Shaping a minibinder against thioredoxin

Target, a thioredoxin from Actinomycetes: MSNARDVTAETFDTEVLQSSKPVVVDFWADWCRPCLAFAPILDQLASDHSDKINLVKVDTEAEPQLAAKYGIMALPTLKVFVNGEVVNSLSGLRSKAALETELAGILS

Starting design, a minibinder of 76 residues: DNNGKPITEEEFLELMDKVAEEFEKEYGVSKDKIKELVKDAAMKWFKMYGSKPLPHKVVIEVLEEIMKVYVEDYRQ

Structure prediction before any mutation:
């Protein structure tokens, strides 16, 4: 079971937009095989950098309006929020090392 | 799963071995090296999803996605 908190339209404002820490939001679906492969990678990233980021996930089948609001066109997609604004958008499966490079601005 | 049962750890490791063997043939990286590269991610995936009754085909497809990422990183 992923350790990332499930976020819904009801909790998104509080958990993501109002967070004092950068939030990495994983938009996923259970039919998306790369999304399933991404879960352990993201969990490892969040665990290693728990003092720097929060990791949450949004099930796009359960929250289609939230996915539409943020223009999710492909899965998996990561949206990185800082102070309520999207500062990075990463589409596709990648390694933890690649993520650490791509997100270095919020992890260091 | 097949028969309504979650995949066992033994079955998962067997699938991991089979997928690593196919990647060895395709990428020229030894099966043992591939399994080493993906072990932590694959076992964490099993911990997260192994209790679900997923068909072995789905487990294979996910293992292929994990191995592709790690093998391509290794070769670069």
């Amino acid at each position: 079971m992923s350790n990332a908190r499930d976020v819904t339209a009801e909790t998104f404002d509080t958990e993501v937009l109002q967070s004092s820490k950068p939030v990495v939001v994983d938009f996923w679906a259970d039919w998306c095989r790369p999304c399933l492969a991404f879960a352990p990678i993201l969990d490892q990233l969040a665990s290693d950098h728990s003092d720097k980021i929060n990791l949450v996930k949004v099930d796009t089948e359960a929250e289609p309006q939230l996915a539409a609001k943020y223009g999710i066109m492909a899965l998996p997609t990561l949206k990185v929020f800082v102070n309520g604004e999207v500062v990075n958008s990463l589409s596709g499966l990648r390694s933890k090392a690649a993520l650490e490079t791509e997100l270095a601005g919020i992890l260091s | 799963d097949n028969n309504g049962k979650p995949i066992t750890e033994e079955e998962f490791l067997e699938l991991m071995d089979k997928v690593a063997e196919e990647f060895e043939k395709e990428y020229g990286v030894s099966k043992d090296k591939i399994k080493e590269l993906v072990k932590d991610a694959a076992m964490k995936w099993f911990k997260m999803y192994g209790s679900k009754p997923l068909p072995h085909k789905v487990v294979i497809e996910v293992l292929e996605e994990i191995m592709k990422v790690y093998v391509e990183d290794y070769r670069q």

The site centers on a helical stretch of the target running from R33 to Q44, with M1 and S2 on one side and the L93 to S95 loop on the other. The binder faces it with its second and third helices. All structures here are predictions, and all effects on binding are judged from those models without measurement. Each variant alters the binder and is compared with the working design, the best one so far.

What do M48I and I66L do together? Binder M48, in helix 2, lies against target M1, S2, A39, P40 and D43 and shares a backbone hydrogen bond with M1. Binder I66, in helix 3, touches target A37.

Prediction: The pair strongly outperforms the start in silico and becomes the working design. I48 keeps the methionine's contacts except D43, L66 still meets A37, and binder K44 trades its packing for a hydrogen bond to target Q44. A less flexible residue at 48 or a better helix former at 66 could explain the gain, but the two are not separated.

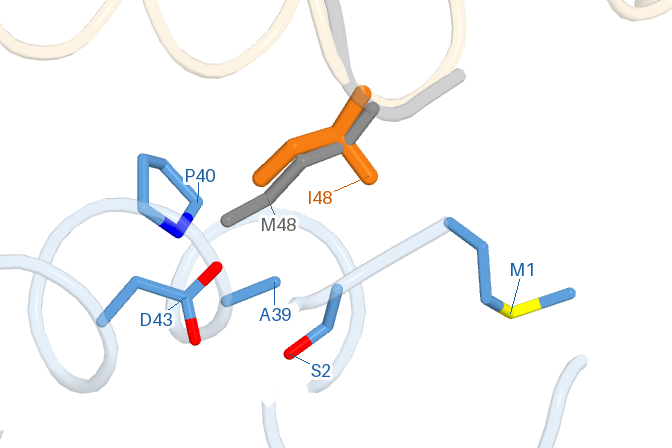
M48I beside target M1, S2, A39, P40 and D43, with the old side chain gray, the new one orange and the target blue. Each close-up shows one of several predicted models, with close polar atoms joined by dashes; some don't hold up in repeat predictions, and the text doesn't count them.

How does the design respond to I48V, E65R and L66I? Binder I48 covers target M1, S2, A39 and P40, E65 rests against target R33 and P34, and L66 meets target A37.

Prediction: The effect is strongly negative, and no reliable complex emerges. Valine offers less nonpolar surface, arginine puts a positive charge near R33, and I66 undoes an earlier change. Any of these may contribute.

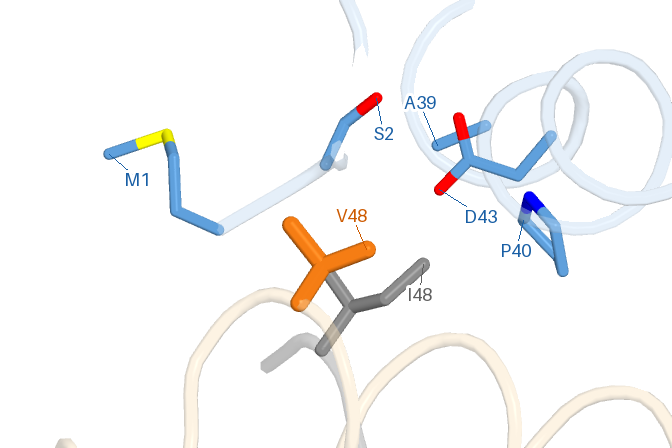
I48V, overlaid on the earlier pose, with target M1, S2, A39, P40 and D43.

What about I48R alone? The binder's isoleucine sits on the patch formed by target M1, S2, A39 and P40.

Prediction: This is highly deleterious, leaving the binder's placement uncertain. Although target D43 is nearby, the largely nonpolar patch probably suits a long, charged side chain poorly.

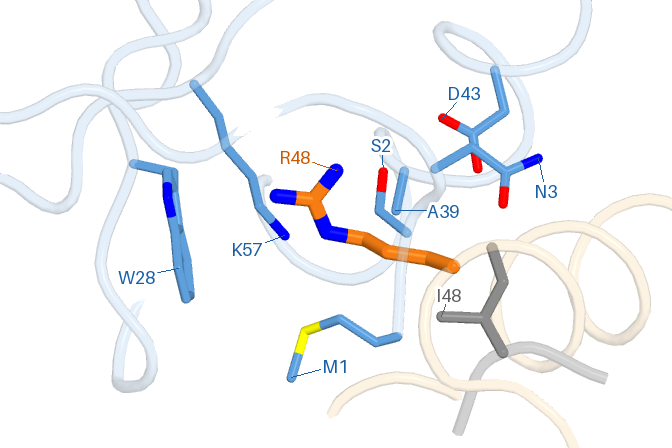
I48R, overlaid on the earlier pose, with target M1, S2, N3, W28, A39, D43 and K57.

What happens with L66V? The binder's leucine touches the small side chain of target A37.

Prediction: Predicted affinity falls sharply, and the model finds no trustworthy pose. Valine is shorter than either leucine or the original isoleucine, so it may leave a gap against the target helix or within the binder.

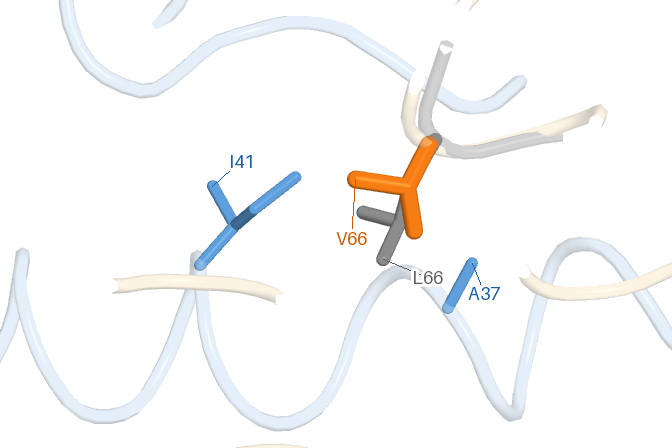
L66V with target A37 and I41.

How do K44F and Y70L fare? Binder K44 hydrogen-bonds to target Q44, while binder Y70 only grazes target I41.

Prediction: The variant is far inferior by the score and has no dependable docking position. Both changes remove a polar group, which may matter at the rim of the site, but their separate effects are unknown.

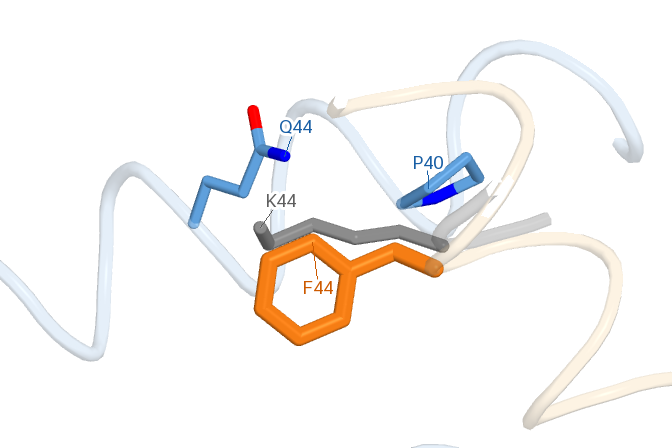
K44F with target P40 and Q44.

What does L54F do? Binder L54 lies in the loop between helices 2 and 3 and has no consistent contact with the target.

Prediction: The effect is positive, and F54 joins the working design. The ring reaches target L36, plausibly covering nonpolar surface that leucine misses. Elsewhere, binder L66 and Y70 settle against target I41, and binder K44 exchanges its hydrogen bond for contact with target P40.

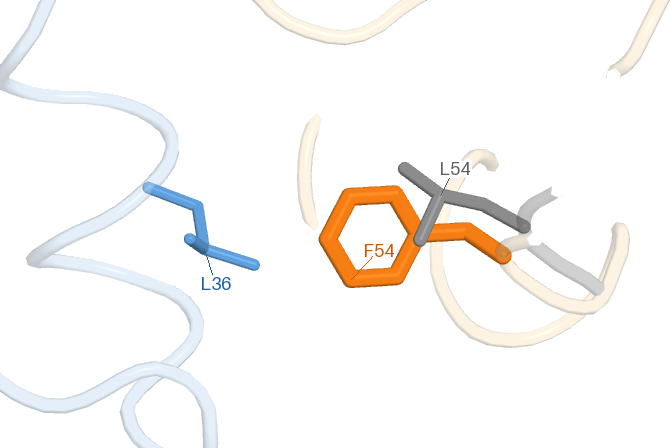
L54F with target L36.

What follows from F54Y with E65D? Binder F54 leans on target L36, and binder E65 on target P34.

Prediction: This variant underperforms in silico. Y54 keeps L36 and adds a hydrogen bond to target D30, while D65 touches target L93 in place of P34. The new bond may not repay the cost of taking a hydroxyl out of water, or aspartate, a poor helix former, may be the liability.

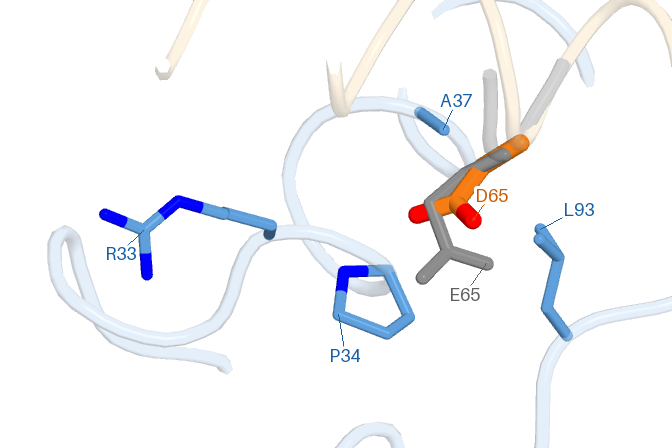
E65D with target R33, P34, A37 and L93.

What is the effect of A41G, Y49F and E61I? Binder A41 brushes target P40, Y49 lies on target L36 and A39, and E61 forms a salt bridge with target R33.

Prediction: It is strongly negative, with no convincing arrangement of the two chains. Glycine tends to loosen a helix, phenylalanine lacks the hydroxyl, and isoleucine cannot make the salt bridge. The loss cannot be assigned to any one of them.

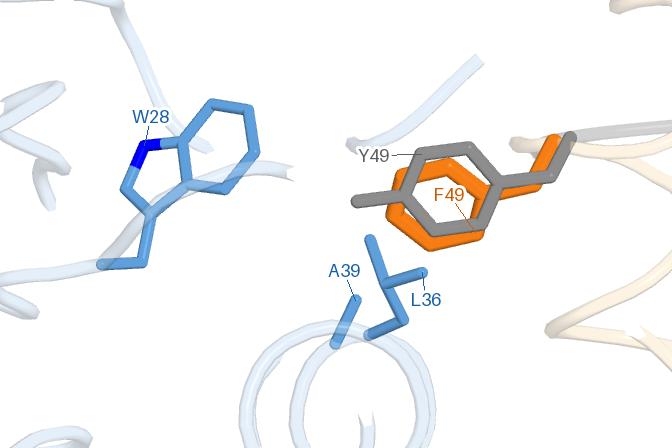
Y49F, overlaid on the earlier pose, with target W28, L36 and A39.

How about L66Y with Y70M? Binder L66 contacts target A37 and I41, and binder Y70 also rests on that isoleucine.

Prediction: Predicted affinity falls steeply. Y66 keeps both contacts and hydrogen-bonds to the backbone of A37, but M70 leaves I41 and only skims target S95. Binder I48 also loses target A39, and binder K44 shifts from target P40 to Q44. The bulkier residue at 66 may disturb how the helices sit, though losing the ring at 70 could matter as much.

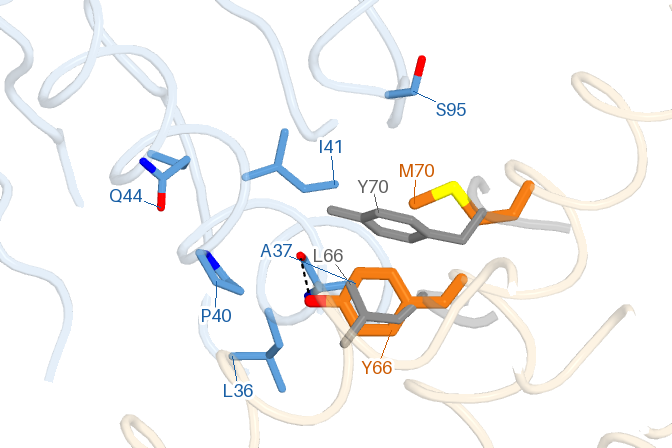
L66Y and Y70M with target L36, A37, P40, I41, Q44 and S95.

What does A41N do by itself? The binder's alanine, in helix 2, makes only glancing contact with target P40.

Prediction: The change is deleterious. N41 makes faint contact with target P40 and I41, binder Y70 loses I41, and binder K44 swaps P40 for a hydrogen bond to target Q44. With these neighbors, asparagine seems to disturb packing while adding little of its own.

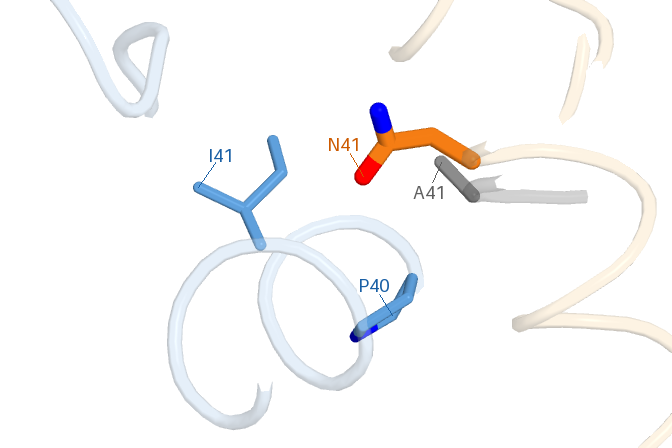
A41N with target P40 and I41.

What comes of F54L, V69A and D73S together? Binder F54 touches target L36, V69 lies against target L93 and S95, and D73 hydrogen-bonds to S95.

Prediction: The variant underperforms badly in silico, and its pose is unresolved. Returning to L54 presumably gives up the earlier gain. That leucine is compatible with a defined complex in earlier designs, so the shorter side chains facing the target loop probably add to the damage.

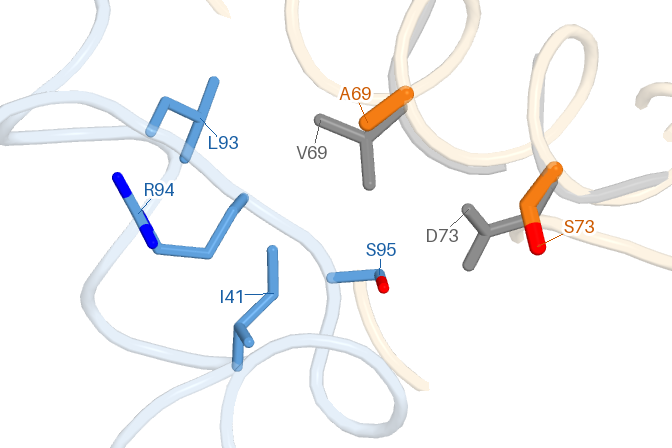
V69A and D73S, overlaid on the earlier pose, with target I41, L93, R94 and S95.

How does the design take A41M and K47Y? Both binder residues are marginal contacts in helix 2, A41 with target P40 and K47 with target M1.

Prediction: The effect is highly negative, and no reliable binding mode is found. The sparse original contacts do not explain so large a loss, though the added bulk may crowd the interface or the binder's own fold.

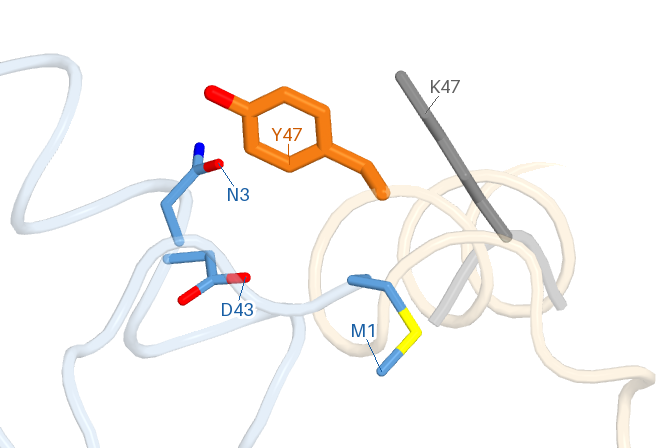
K47Y, overlaid on the earlier pose, with target M1, N3 and D43.

What happens when A41N is combined with K44N and D73E? Binder A41 is just within reach of target P40, K44 rests on that proline, and D73 hydrogen-bonds to target S95.

Prediction: The combination is superior by the score, and all three changes enter the working design. N41 and N44 touch the target only lightly, and E73 keeps the bond to S95. Binder V69 gains target R94, while binder Y70 gains S95 and a hydrogen bond to the backbone of target K96. The longer glutamate may let helix 3 sit better along this loop. Since A41N alone is unfavorable, the benefit likely comes from the other changes or from their interplay with it.

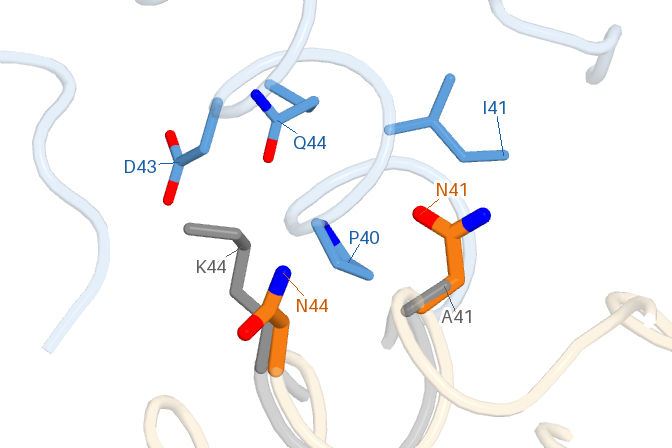
K44N and A41N with target P40, I41, D43 and Q44.

What do I48Y and V62D do? Binder I48 spans target M1, S2, A39 and P40, and binder V62 nestles against target L36 and A37.

Prediction: They are strongly deleterious, and the model cannot place the binder with confidence. Tyrosine may be too large for the patch at 48, and aspartate would press a charge against nonpolar side chains. Either could be enough.

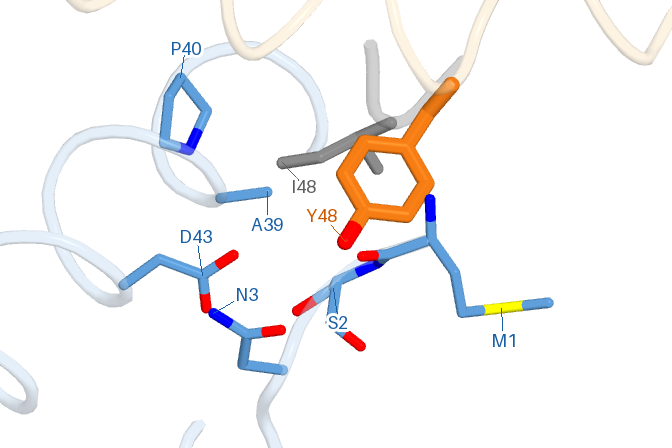
I48Y, overlaid on the earlier pose, with target M1, S2, N3, A39, P40 and D43.

What about E61W, V62L and E65Y? Along binder helix 3, E61 pairs with target R33, V62 contacts target L36 and A37, and E65 lies against R33 and target P34.

Prediction: The variant is far inferior by the score, with no credible pose. It enlarges three neighboring side chains and removes both negative charges beside R33, so crowding and lost attraction are both plausible causes.

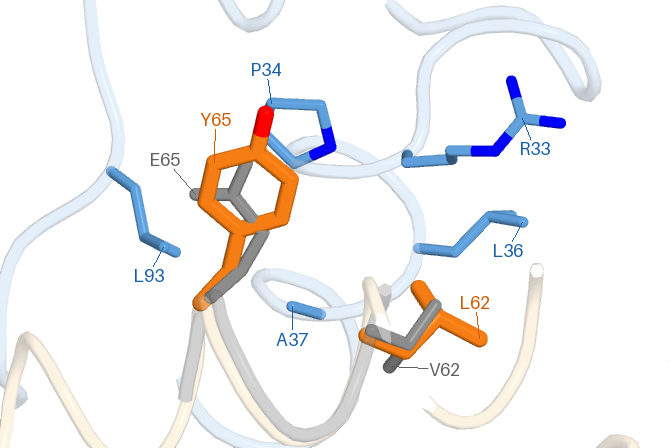
E65Y and V62L with target R33, P34, L36, A37 and L93.

How does I48E fare alone? The binder's isoleucine is in contact with target M1, S2, A39 and P40.

Prediction: Predicted affinity falls. E48 lies close to target D43, which carries the same charge. Binder Y49 loses target L36, and binder L66 and Y70 lose target I41. Together with the arginine result, this suggests that the position suits neither charge.

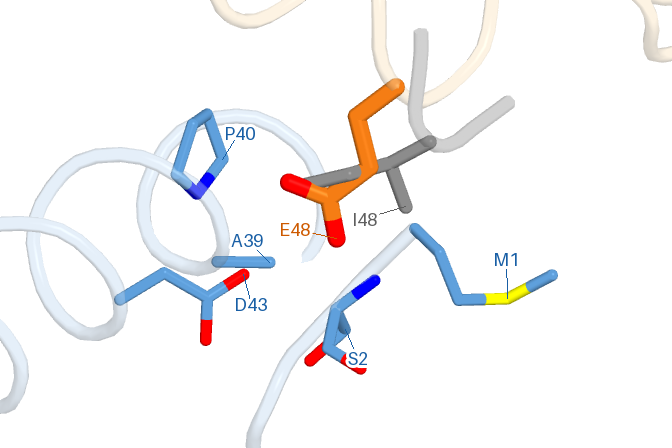
I48E with target M1, S2, A39, P40 and D43.

What results from E61V with V69I? Binder E61 makes the salt bridge to target R33, and binder V69 fits against target L93, R94 and S95.

Prediction: The pair has a large negative effect. V61 still touches R33 but cannot pair with its charge, binder E65 loses R33, and I69 no longer meets S95. The missing salt bridge is a likely cause, although E61 is never changed alone.

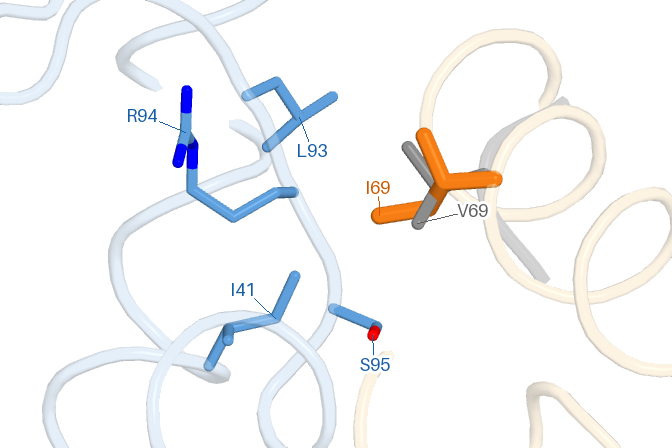
V69I with target I41, L93, R94 and S95.

What is the effect of V58W and E65F? Binder V58 touches target R33, and binder E65 touches both R33 and target P34.

Prediction: The pair is roughly neutral, and the working design stays as it is. The rings keep the old contacts, W58 adds target W31, F65 adds target L93, and binder V62 now reaches R33. The extra packing may be offset by the loss of a negative charge near that arginine.

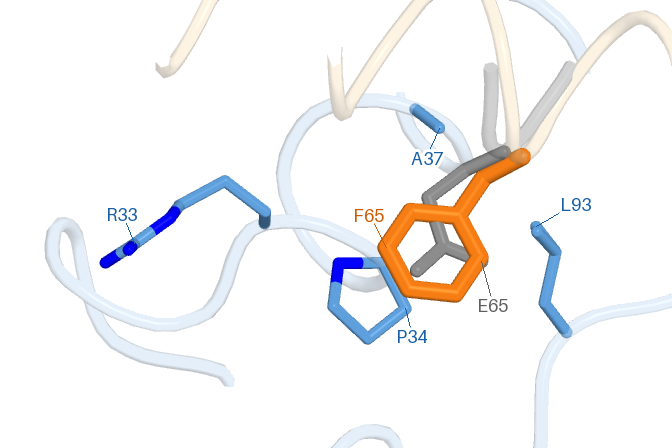
E65F with target R33, P34, A37 and L93.

The best design overall carries A41N, K44N, M48I, L54F, I66L and D73E. It far outperforms the start in silico, and its interface is predicted with confidence.

Final design: DNNGKPITEEEFLELMDKVAEEFEKEYGVSKDKIKELVKDNAMNWFKIYGSKPFPHKVVIEVLEELMKVYVEEYRQ

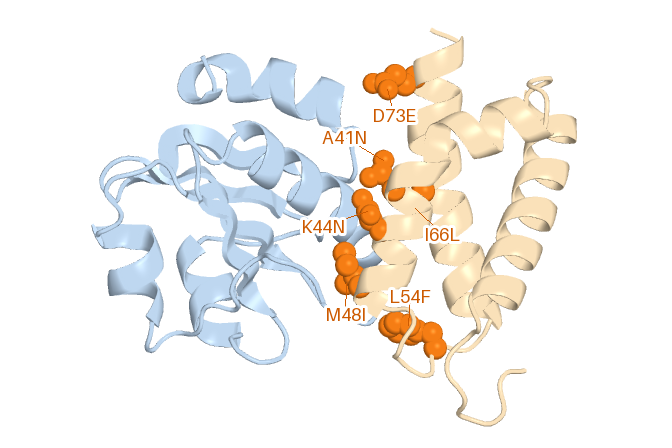
The whole final complex, with the target pale blue, the binder pale orange and side chains that differ from the start as orange spheres.

The predictions favor close nonpolar packing along the target helix. Binder I48 covers target A39, P40, M1 and S2, while binder V62 and L66 span target L36, A37 and I41 with modest aliphatic side chains. Binder Y49 and F54 bring aromatic rings to L36. Binder W45, which is never varied, rests on P40 and hydrogen-bonds to the backbone of L36.

Around this center, the models favor polar partners. Binder E61 pairs with target R33, flanked by binder V58 and E65, where aromatic replacements together bring no gain. At the other end, binder V69 fits the target's L93 to S95 loop, Y70 bonds to the backbone of target K96, and E73 bonds to target S95.

The clearest things to avoid, by these predictions, are a charge at binder position 48 and shortening position 66 to valine. Combined changes also caution against removing E61, replacing Y70, putting a charge at 62 or adding bulk at 66. An extra hydrogen bond or contact does not ensure higher predicted affinity, and a change such as A41N has to be judged together with the changes that accompany it.